# Mutating a minibinder against a Sphingomonas DUF3052 protein

A tryptophan sits on a strand of our target, a DUF3052 domain-containing protein from Sphingomonas, just ahead of a loop containing proline. An 84-residue helical minibinder is modelled against this patch. All structures and binding effects here are predictions from computer-generated interfaces, and none is measured.

Target: MTMAYSGTSLAETLGLKPGIRCWFHNMPENVRAAIDPEGLSVEEQPTASDGLQCAHLFVTERDRLAREMAALRPLLATNGFIWVSWPQPGATMTTDLSLDIVRDVVRPAGLLESGLCAVDAEWSALKLVNRKD

Starting binder: SDELKEEIREYIRQVKELNYGEEAEGPLVEILYKVMYNPGFDPELKKRAREVWKKMMAVLGKDPEKFRELVKEYIRIVEEILNA

This is the structural model for those sequences.
């Protein structure tokens, strides 16, 4: 018997699981509520530090994204991943970012693009992982 | 341009191969950006596609069958944009 069922949760899509060592930067309150990191028992770090398994950046400006990626890249664990989120077309926020611009800005980090999703109607997200492993 | 339209059609093929499901989210975001950031596409059709996109996001992860129905509607509008 398959009654009503939900699809893949946002937390699952973002690769969050119990015990994952993670850092969230500028995460909107509604996104945080949808993920429920406390209920999921992630190991959320108050500041970015060496050995992050997951980082999720929310940015609206290209120069800010470039600086944050440069700072974050050396802290990423070998098997870790970074999600970069920026506003969707027609979102309520002003931005100078688009998918192609995000790809251009993050390229110097030398990470591989591993996934692309929508966080909600306001934010897109691009997943970046280490080149090897 | 014809090259852009072919890129969008390739992503549409991927959405169809995934049966318009949530697994096609990546191709769907690709389509969204390629359509919405091209000033040459019909603005009224772009507006309609964006309205359907918002409905898709409201049910994403909550109602897979409704999501699939909305994705079909979204793709139909995008195809209309490409053929205008």
């Amino acid at each position: 018997m398959t009654m009503a069922y939900s699809g893949t949760s946002l937390a699952e899509t973002l690769g969050l699981k119990p015990g994952i060592r993670c850092w969230f930067h500028n995460m909107p309150e509604n996104v945080r509520a949808a993920i429920d990191p406390e209920g999921l028992s992630v190991e959320e770090q108050p500041t970015a530090s060496d050995g992050l398994q997951c980082a999720h950046l929310f940015v609206t400006e290209r120069d800010r994204l470039a600086r944050e990626m440069a700072a974050l890249r050396p802290l990423l664990a070998t098997n870790g991943f970074i999600w970069v989120s920026w506003p969707q077309p027609g979102a309520t926020m002003t931005t100078d970012l688009s998918l192609d611009i995000v790809r251009d800005v993050v390229r110097p980090a030398g990470l591989l693009e591993s996934g692309l999703c929508a966080v909600d109607a306001e934010w897109s997200a691009l997943k970046l992982v280490n080149r090897k492993d | 341009s014809d090259e852009l339209k072919e890129e969008i059609r390739e992503y549409i093929r991927q959405v169809k191969e995934l049966n318009y499901g949530e697994e096609a989210e990546g191709p769907l975001v690709e389509i969204l950006y390629k359509v919405m950031y091209n000033p040459g596409f019909d603005p009224e059709l772009k507006k309609r596609a964006r309205e359907v996109w918002k409905k898709m996001m409201a049910v994403l992860g909550k109602d897979p069958e409704k999501f699939r129905e909305l994705v079909k509607e979204y793709i139909r509008i995008v195809e209309e944009i490409l053929n205008a």

The binder's second helix lies across the target's L116–A118 strand and Q88–P89 loop, with binder Y33 reaching target W86. Its third helix meets the same loop and the region around target A121. Each mutant is built from, and compared with, the incumbent, meaning the best design so far.

## E22->N

Q: How is predicted binding affected by E22->N?

A: It isn't, really. Binder E22 sits in a loop and hydrogen-bonds to the backbone of target T8, while the shorter, neutral asparagine only grazes S6, G7 and T8. Binder G61 and P64 also lose their contacts with target G7. This edge of the interface seems to contribute little, and the starting design remains the incumbent.

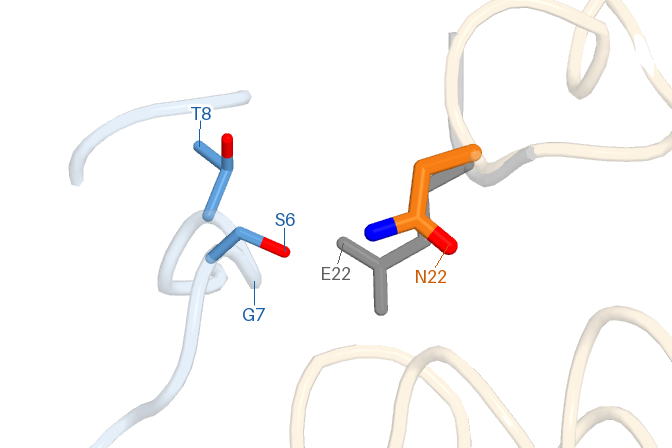
E22->N beside target S6, G7 and T8, with the old side chain in gray, the new one in orange and target residues in blue. Each close-up shows one of several predicted models, with close polar atoms joined by dashes; the text goes by what most predictions agree on, which may be fewer bonds.

## G26->A

Q: Is the G26->A mutant predicted to bind the target more strongly?

A: Yes, it appears to. Binder G26, in the second helix, hardly reaches target L116, but alanine's methyl group rests against it. The methyl probably fills a small hydrophobic gap, and alanine also suits a helix better than glycine does. This mutant becomes the incumbent.

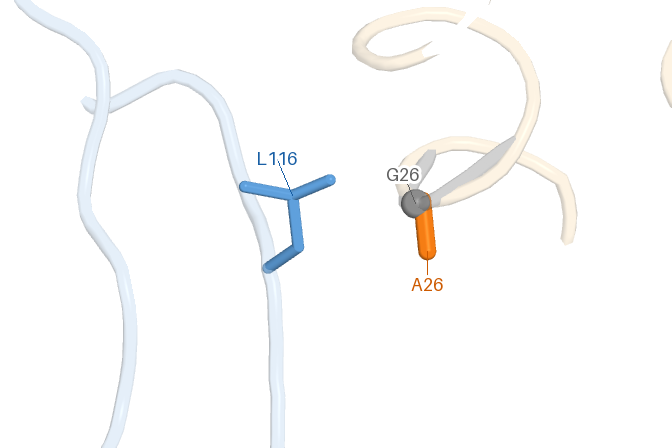
G26->A next to target L116.

## A26->V

Q: What does A26->V do to the binder's predicted affinity?

A: Lowers it sharply. Alanine sits against target L116, but with valine the complex cannot be modelled reliably, so there are no new contacts to read. A plausible explanation is that a side chain branching so near the backbone is too wide for the gap. A26 stays.

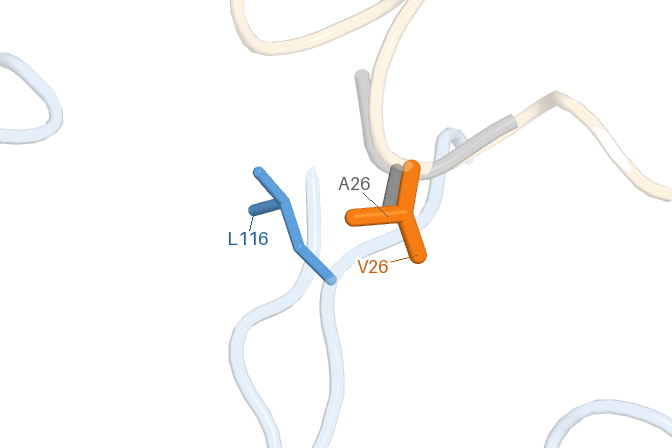
A26->V with target L116.

## Y37->E

Q: After Y37->E, does predicted binding go down?

A: No, it goes up. Binder Y37, late in the second helix, lies against target P89 and S98, and glutamate keeps only the P89 contact. The contacts don't explain the gain, though the aromatic ring is evidently dispensable in the model. The incumbent now carries G26->A + Y37->E.

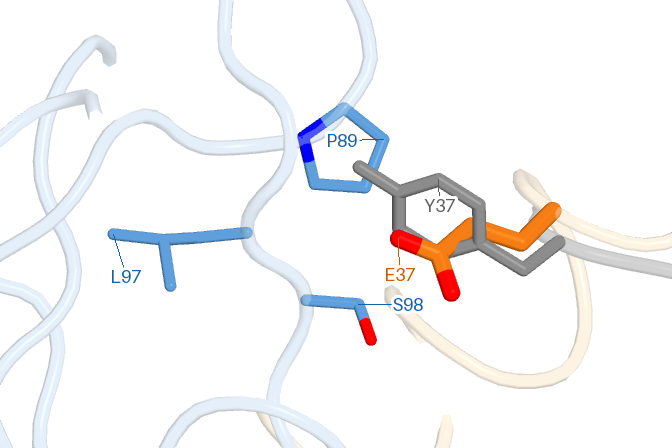
Y37->E near target P89, L97 and S98.

## M57->Q

Q: What is the expected affinity change for M57->Q?

A: A decrease. From the third helix, binder M57 covers target A118, D120 and A121. Glutamine keeps D120 and A121 but lets go of A118, as does binder V29, and a new contact between binder K54 and target A121 doesn't compensate. A polar amide is probably a poorer partner for the target's alanines than methionine's nonpolar chain. We keep M57.

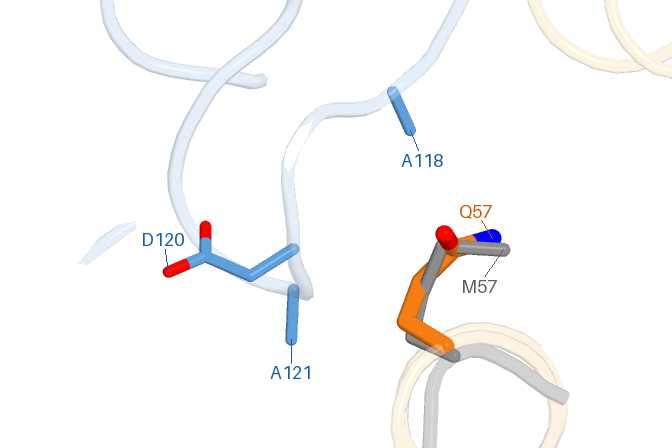
M57->Q alongside target A118, D120 and A121.

## V29->E

Q: Would V29->E change predicted binding relative to the incumbent?

A: Yes, it comes out much weaker. Binder V29 sits in the middle of the interface, on target L116, C117 and A118. The glutamate mutant yields no trustworthy binding arrangement. Pressing a charge against this nonpolar stretch would likely strip away its water without supplying a partner. V29 stays.

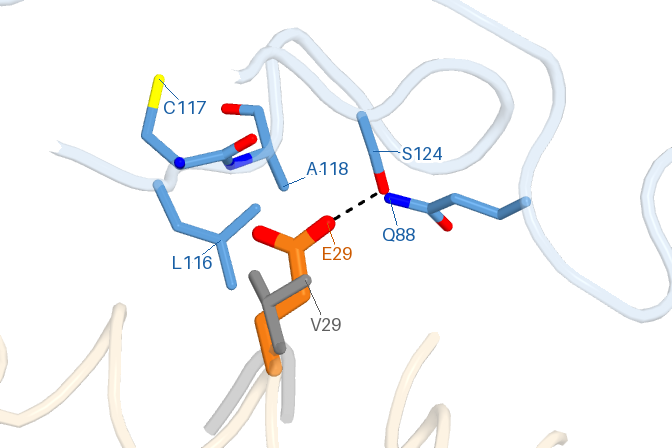
V29->E among target Q88, L116, C117, A118 and S124.

## V29->L

Q: How is modelled binding affected by V29->L?

A: Negatively. Leucine touches target L116, C117 and A118 just as valine does, but binder L32 loses its contact with target Q88. The larger side chain may nudge the helix out of place. Taken with the glutamate result, this suggests that position 29 needs to be both nonpolar and compact. The incumbent is unchanged.

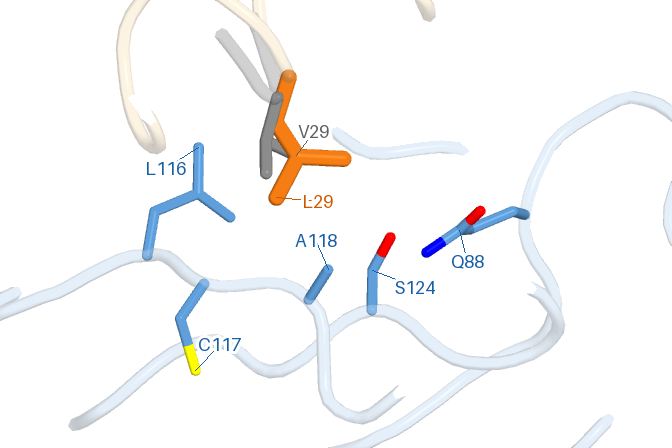
V29->L among target Q88, L116, C117, A118 and S124.

## Y33->F

Q: Is the Y33->F mutant predicted to bind more strongly?

A: No, it appears to bind more weakly. Binder Y33 nestles among target W86, P89, S98, L99 and S124, and hydrogen-bonds to W86, S124 and the backbone of P87. Phenylalanine keeps most of the packing, trading S98 for Q88, but forms none of those hydrogen bonds. The two residues differ only by a hydroxyl, so that group probably helps anchor the ring. Y33 is retained.

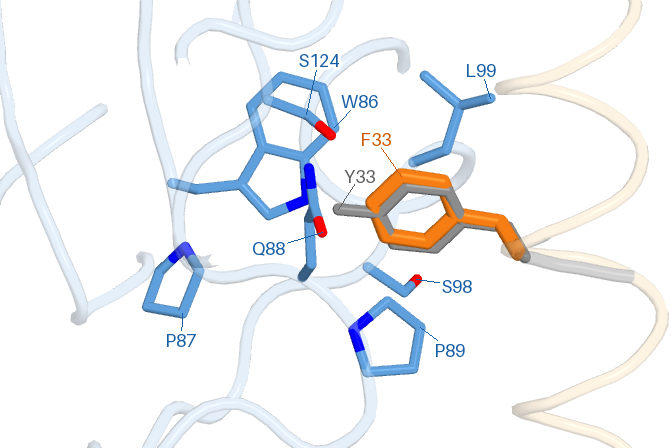
Y33->F surrounded by target W86, P87, Q88, P89, S98, L99 and S124.

## L32->R

Q: What does L32->R do to computed affinity?

A: Lowers it a great deal. Binder L32, in the second helix, leans on target Q88 and P89. Arginine still touches P89, and it hydrogen-bonds to Q88 and the P89 backbone. Meanwhile, binder R50 loses its hydrogen bonds to the backbones of target P89 and A121. The new arginine may be competing with the existing one, a reminder that a new hydrogen bond can cost an old one. L32 stays.

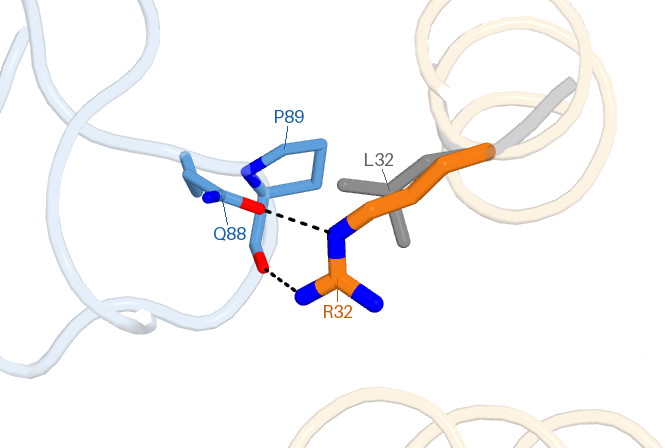
L32->R beside target Q88 and P89.

## E30->Y

Q: Does predicted binding drop after E30->Y?

A: Yes, steeply. Binder E30, also in the second helix, forms a salt bridge with target R103 and touches L116. Tyrosine lies against L99 and L116 but cannot make that charge pair. Binder A26 loses target L116, V29 loses A118, and Y33 loses its bond to the P87 backbone, although R50 gains one to Q88. Both the missing charge and the added bulk are likely to matter. We keep E30.

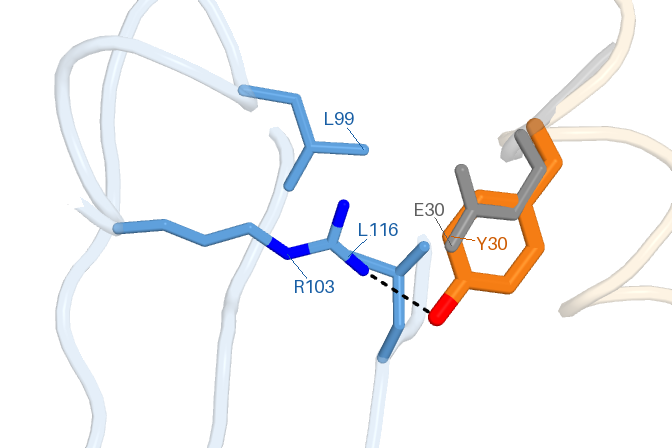
E30->Y near target L99, R103 and L116.

## M57->F

Q: What affinity change is expected for M57->F?

A: A large decrease. Phenylalanine meets target A118, D120 and A121, as methionine does, so the contacts alone don't account for it. Perhaps a rigid ring cannot follow this surface the way a flexible chain can. Since glutamine also falls short, methionine's combination of flexibility and nonpolar character may be what counts. M57 remains.

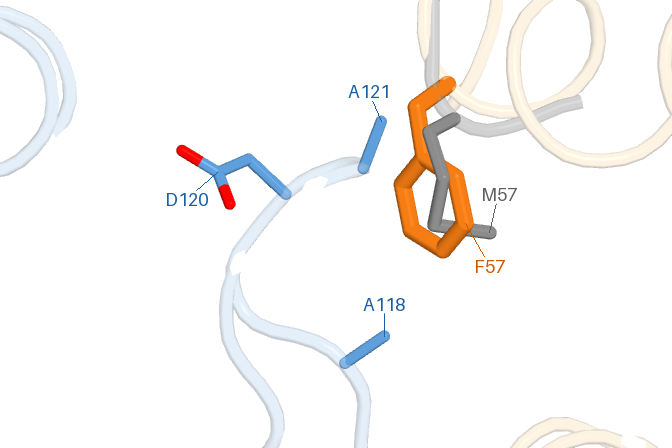
M57->F alongside target A118, D120 and A121.

## E25->Q

Q: Would E25->Q be predicted to bind any differently from the incumbent?

A: Yes, more strongly. Early in the second helix, glutamate and glutamine both touch target C117 and hydrogen-bond to the A118 backbone. With glutamine, binder A26 also gains a backbone-to-backbone hydrogen bond with target L116. A neutral amide is easier to bury than a charge and can donate hydrogen bonds as well as accept them, which may let the helix settle closer. The incumbent becomes E25->Q + G26->A + Y37->E.

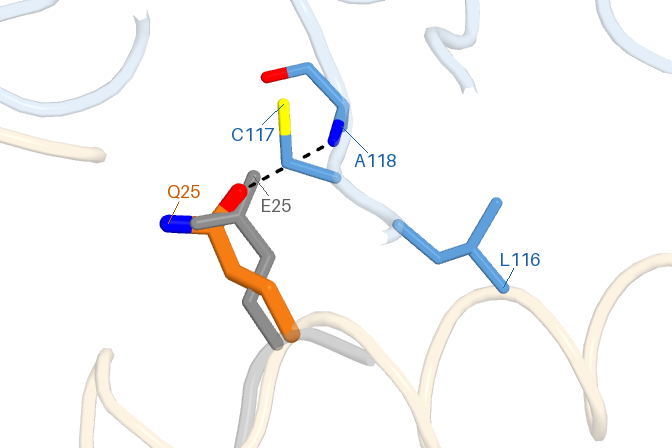
E25->Q by target L116, C117 and A118.

## A26->V with Q25 in place

Q: How is predicted binding affected by A26->V on this background?

A: Very negatively. Valine still touches target L116, but the backbone hydrogen bond that alanine makes with it is gone. Binder E30 is no longer close to the like-charged target E113, yet any relief there is not enough. Valine fares badly on both backgrounds, which supports the idea that the gap is only methyl-sized. A26 stays.

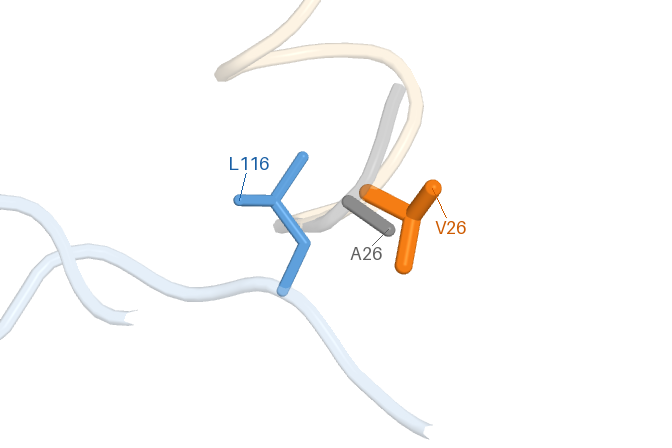
A26->V with target L116.

## L32->I

Q: Is the L32->I mutant predicted to bind more tightly?

A: No, it appears to bind more weakly. Leucine reaches target Q88 and P89, while isoleucine reaches only P89. Binder W53 picks up packing against Q88 without making up the difference. Isoleucine is similarly hydrophobic but branches nearer the backbone, so shape is the likely issue. Leucine, which also outperforms arginine here, is kept.

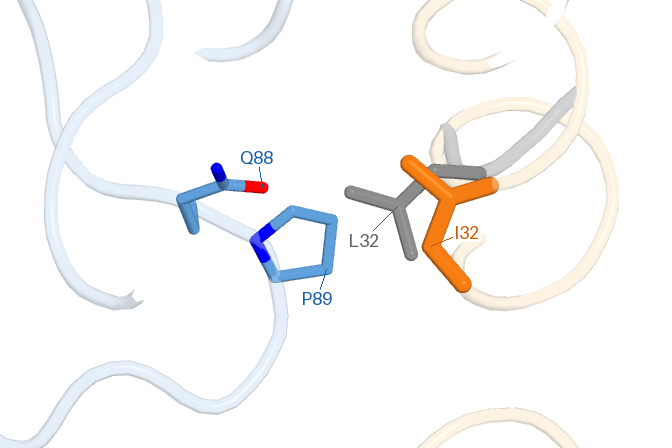
L32->I beside target Q88 and P89.

## M36->Q

Q: What does M36->Q do to modelled affinity?

A: Nothing meaningful. Binder M36, late in the second helix, rests on target P89, and glutamine does the same. The swap that hurts at position 57 is tolerated here, perhaps because this contact needs only the carbon stem that the two side chains share. The incumbent keeps M36.

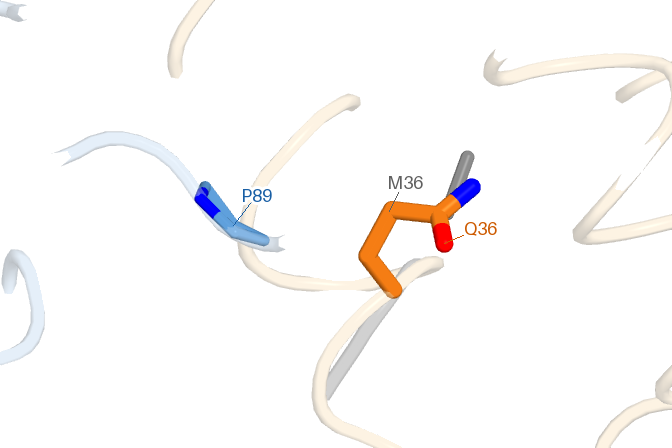
M36->Q next to target P89.

## E37->T

Q: After E37->T, does predicted binding go down?

A: Yes, it does. In the current incumbent, binder E37 merely brushes target P89 and S98, and threonine brushes only P89. Such faint contacts explain little. Glutamate favors a helix more than threonine or tyrosine does, which could be why it beats both. E37 stays.

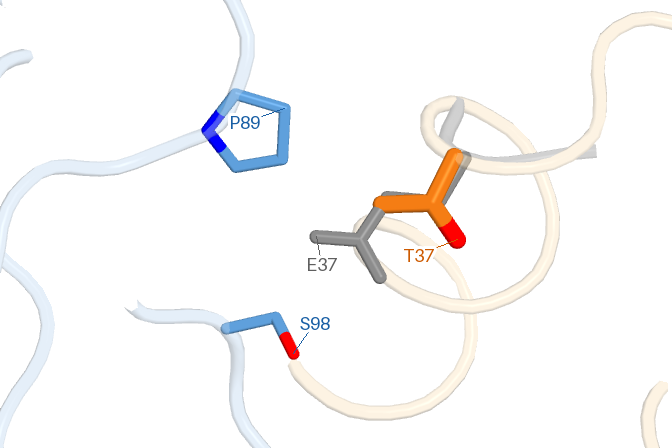
E37->T near target P89 and S98.

## K34->Q

Q: What is the expected affinity change for K34->Q?

A: None to speak of. Binder position 34 lies in the second helix, but neither lysine nor glutamine holds a lasting contact with the target. The positive charge seems to add little to binding, and the incumbent keeps K34.

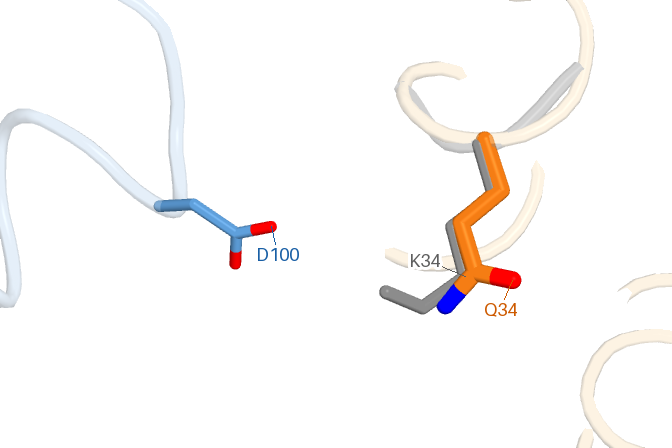
K34->Q with target D100.

## The final design

The best design overall is E25->Q + G26->A + Y37->E. It is predicted to bind far better than the starting binder, and its interface is modelled with confidence.

Final binder: SDELKEEIREYIRQVKELNYGEEAQAPLVEILYKVMENPGFDPELKKRAREVWKKMMAVLGKDPEKFRELVKEYIRIVEEILNA

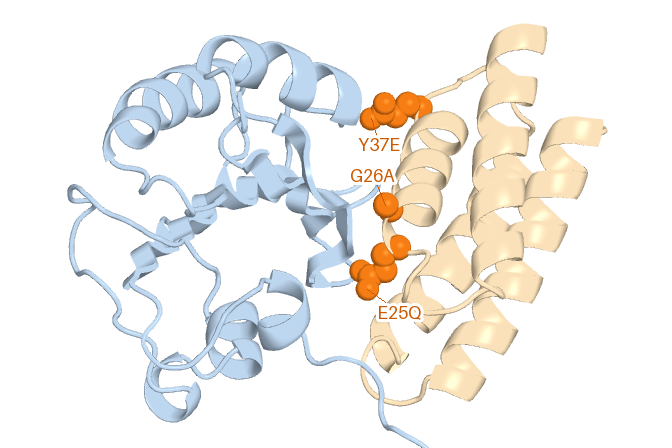
The whole final complex, with the target in pale blue, the binder in pale orange and the side chains that differ from the start as orange spheres.

## What this target wants

The predictions favor a helix fitted closely to the target's L116–A118 strand, with a neutral amide at binder position 25, an alanine at 26 and a compact, nonpolar valine at 29. Further along, they favor E30 to pair with target R103, L32 to lean on Q88 and P89, and Y33, hydroxyl included, to bond with W86, S124 and the P87 backbone.

On the third helix, flexible, nonpolar M57 is the preferred cover for target A118, D120 and A121. Binder R50 and W53 hydrogen-bond to the Q88–P89 loop, though neither is tested by mutation. At the rim, glutamate is favored at position 37 despite little contact, while positions 22, 34 and 36 tolerate the amides tried.

The predictions argue against extra bulk at 26 or 29, a charge at 29, arginine or isoleucine at 32, and tyrosine in place of the salt bridge at 30. They also disfavor dropping the hydroxyl at 33, tyrosine or threonine at 37, and glutamine or phenylalanine at 57.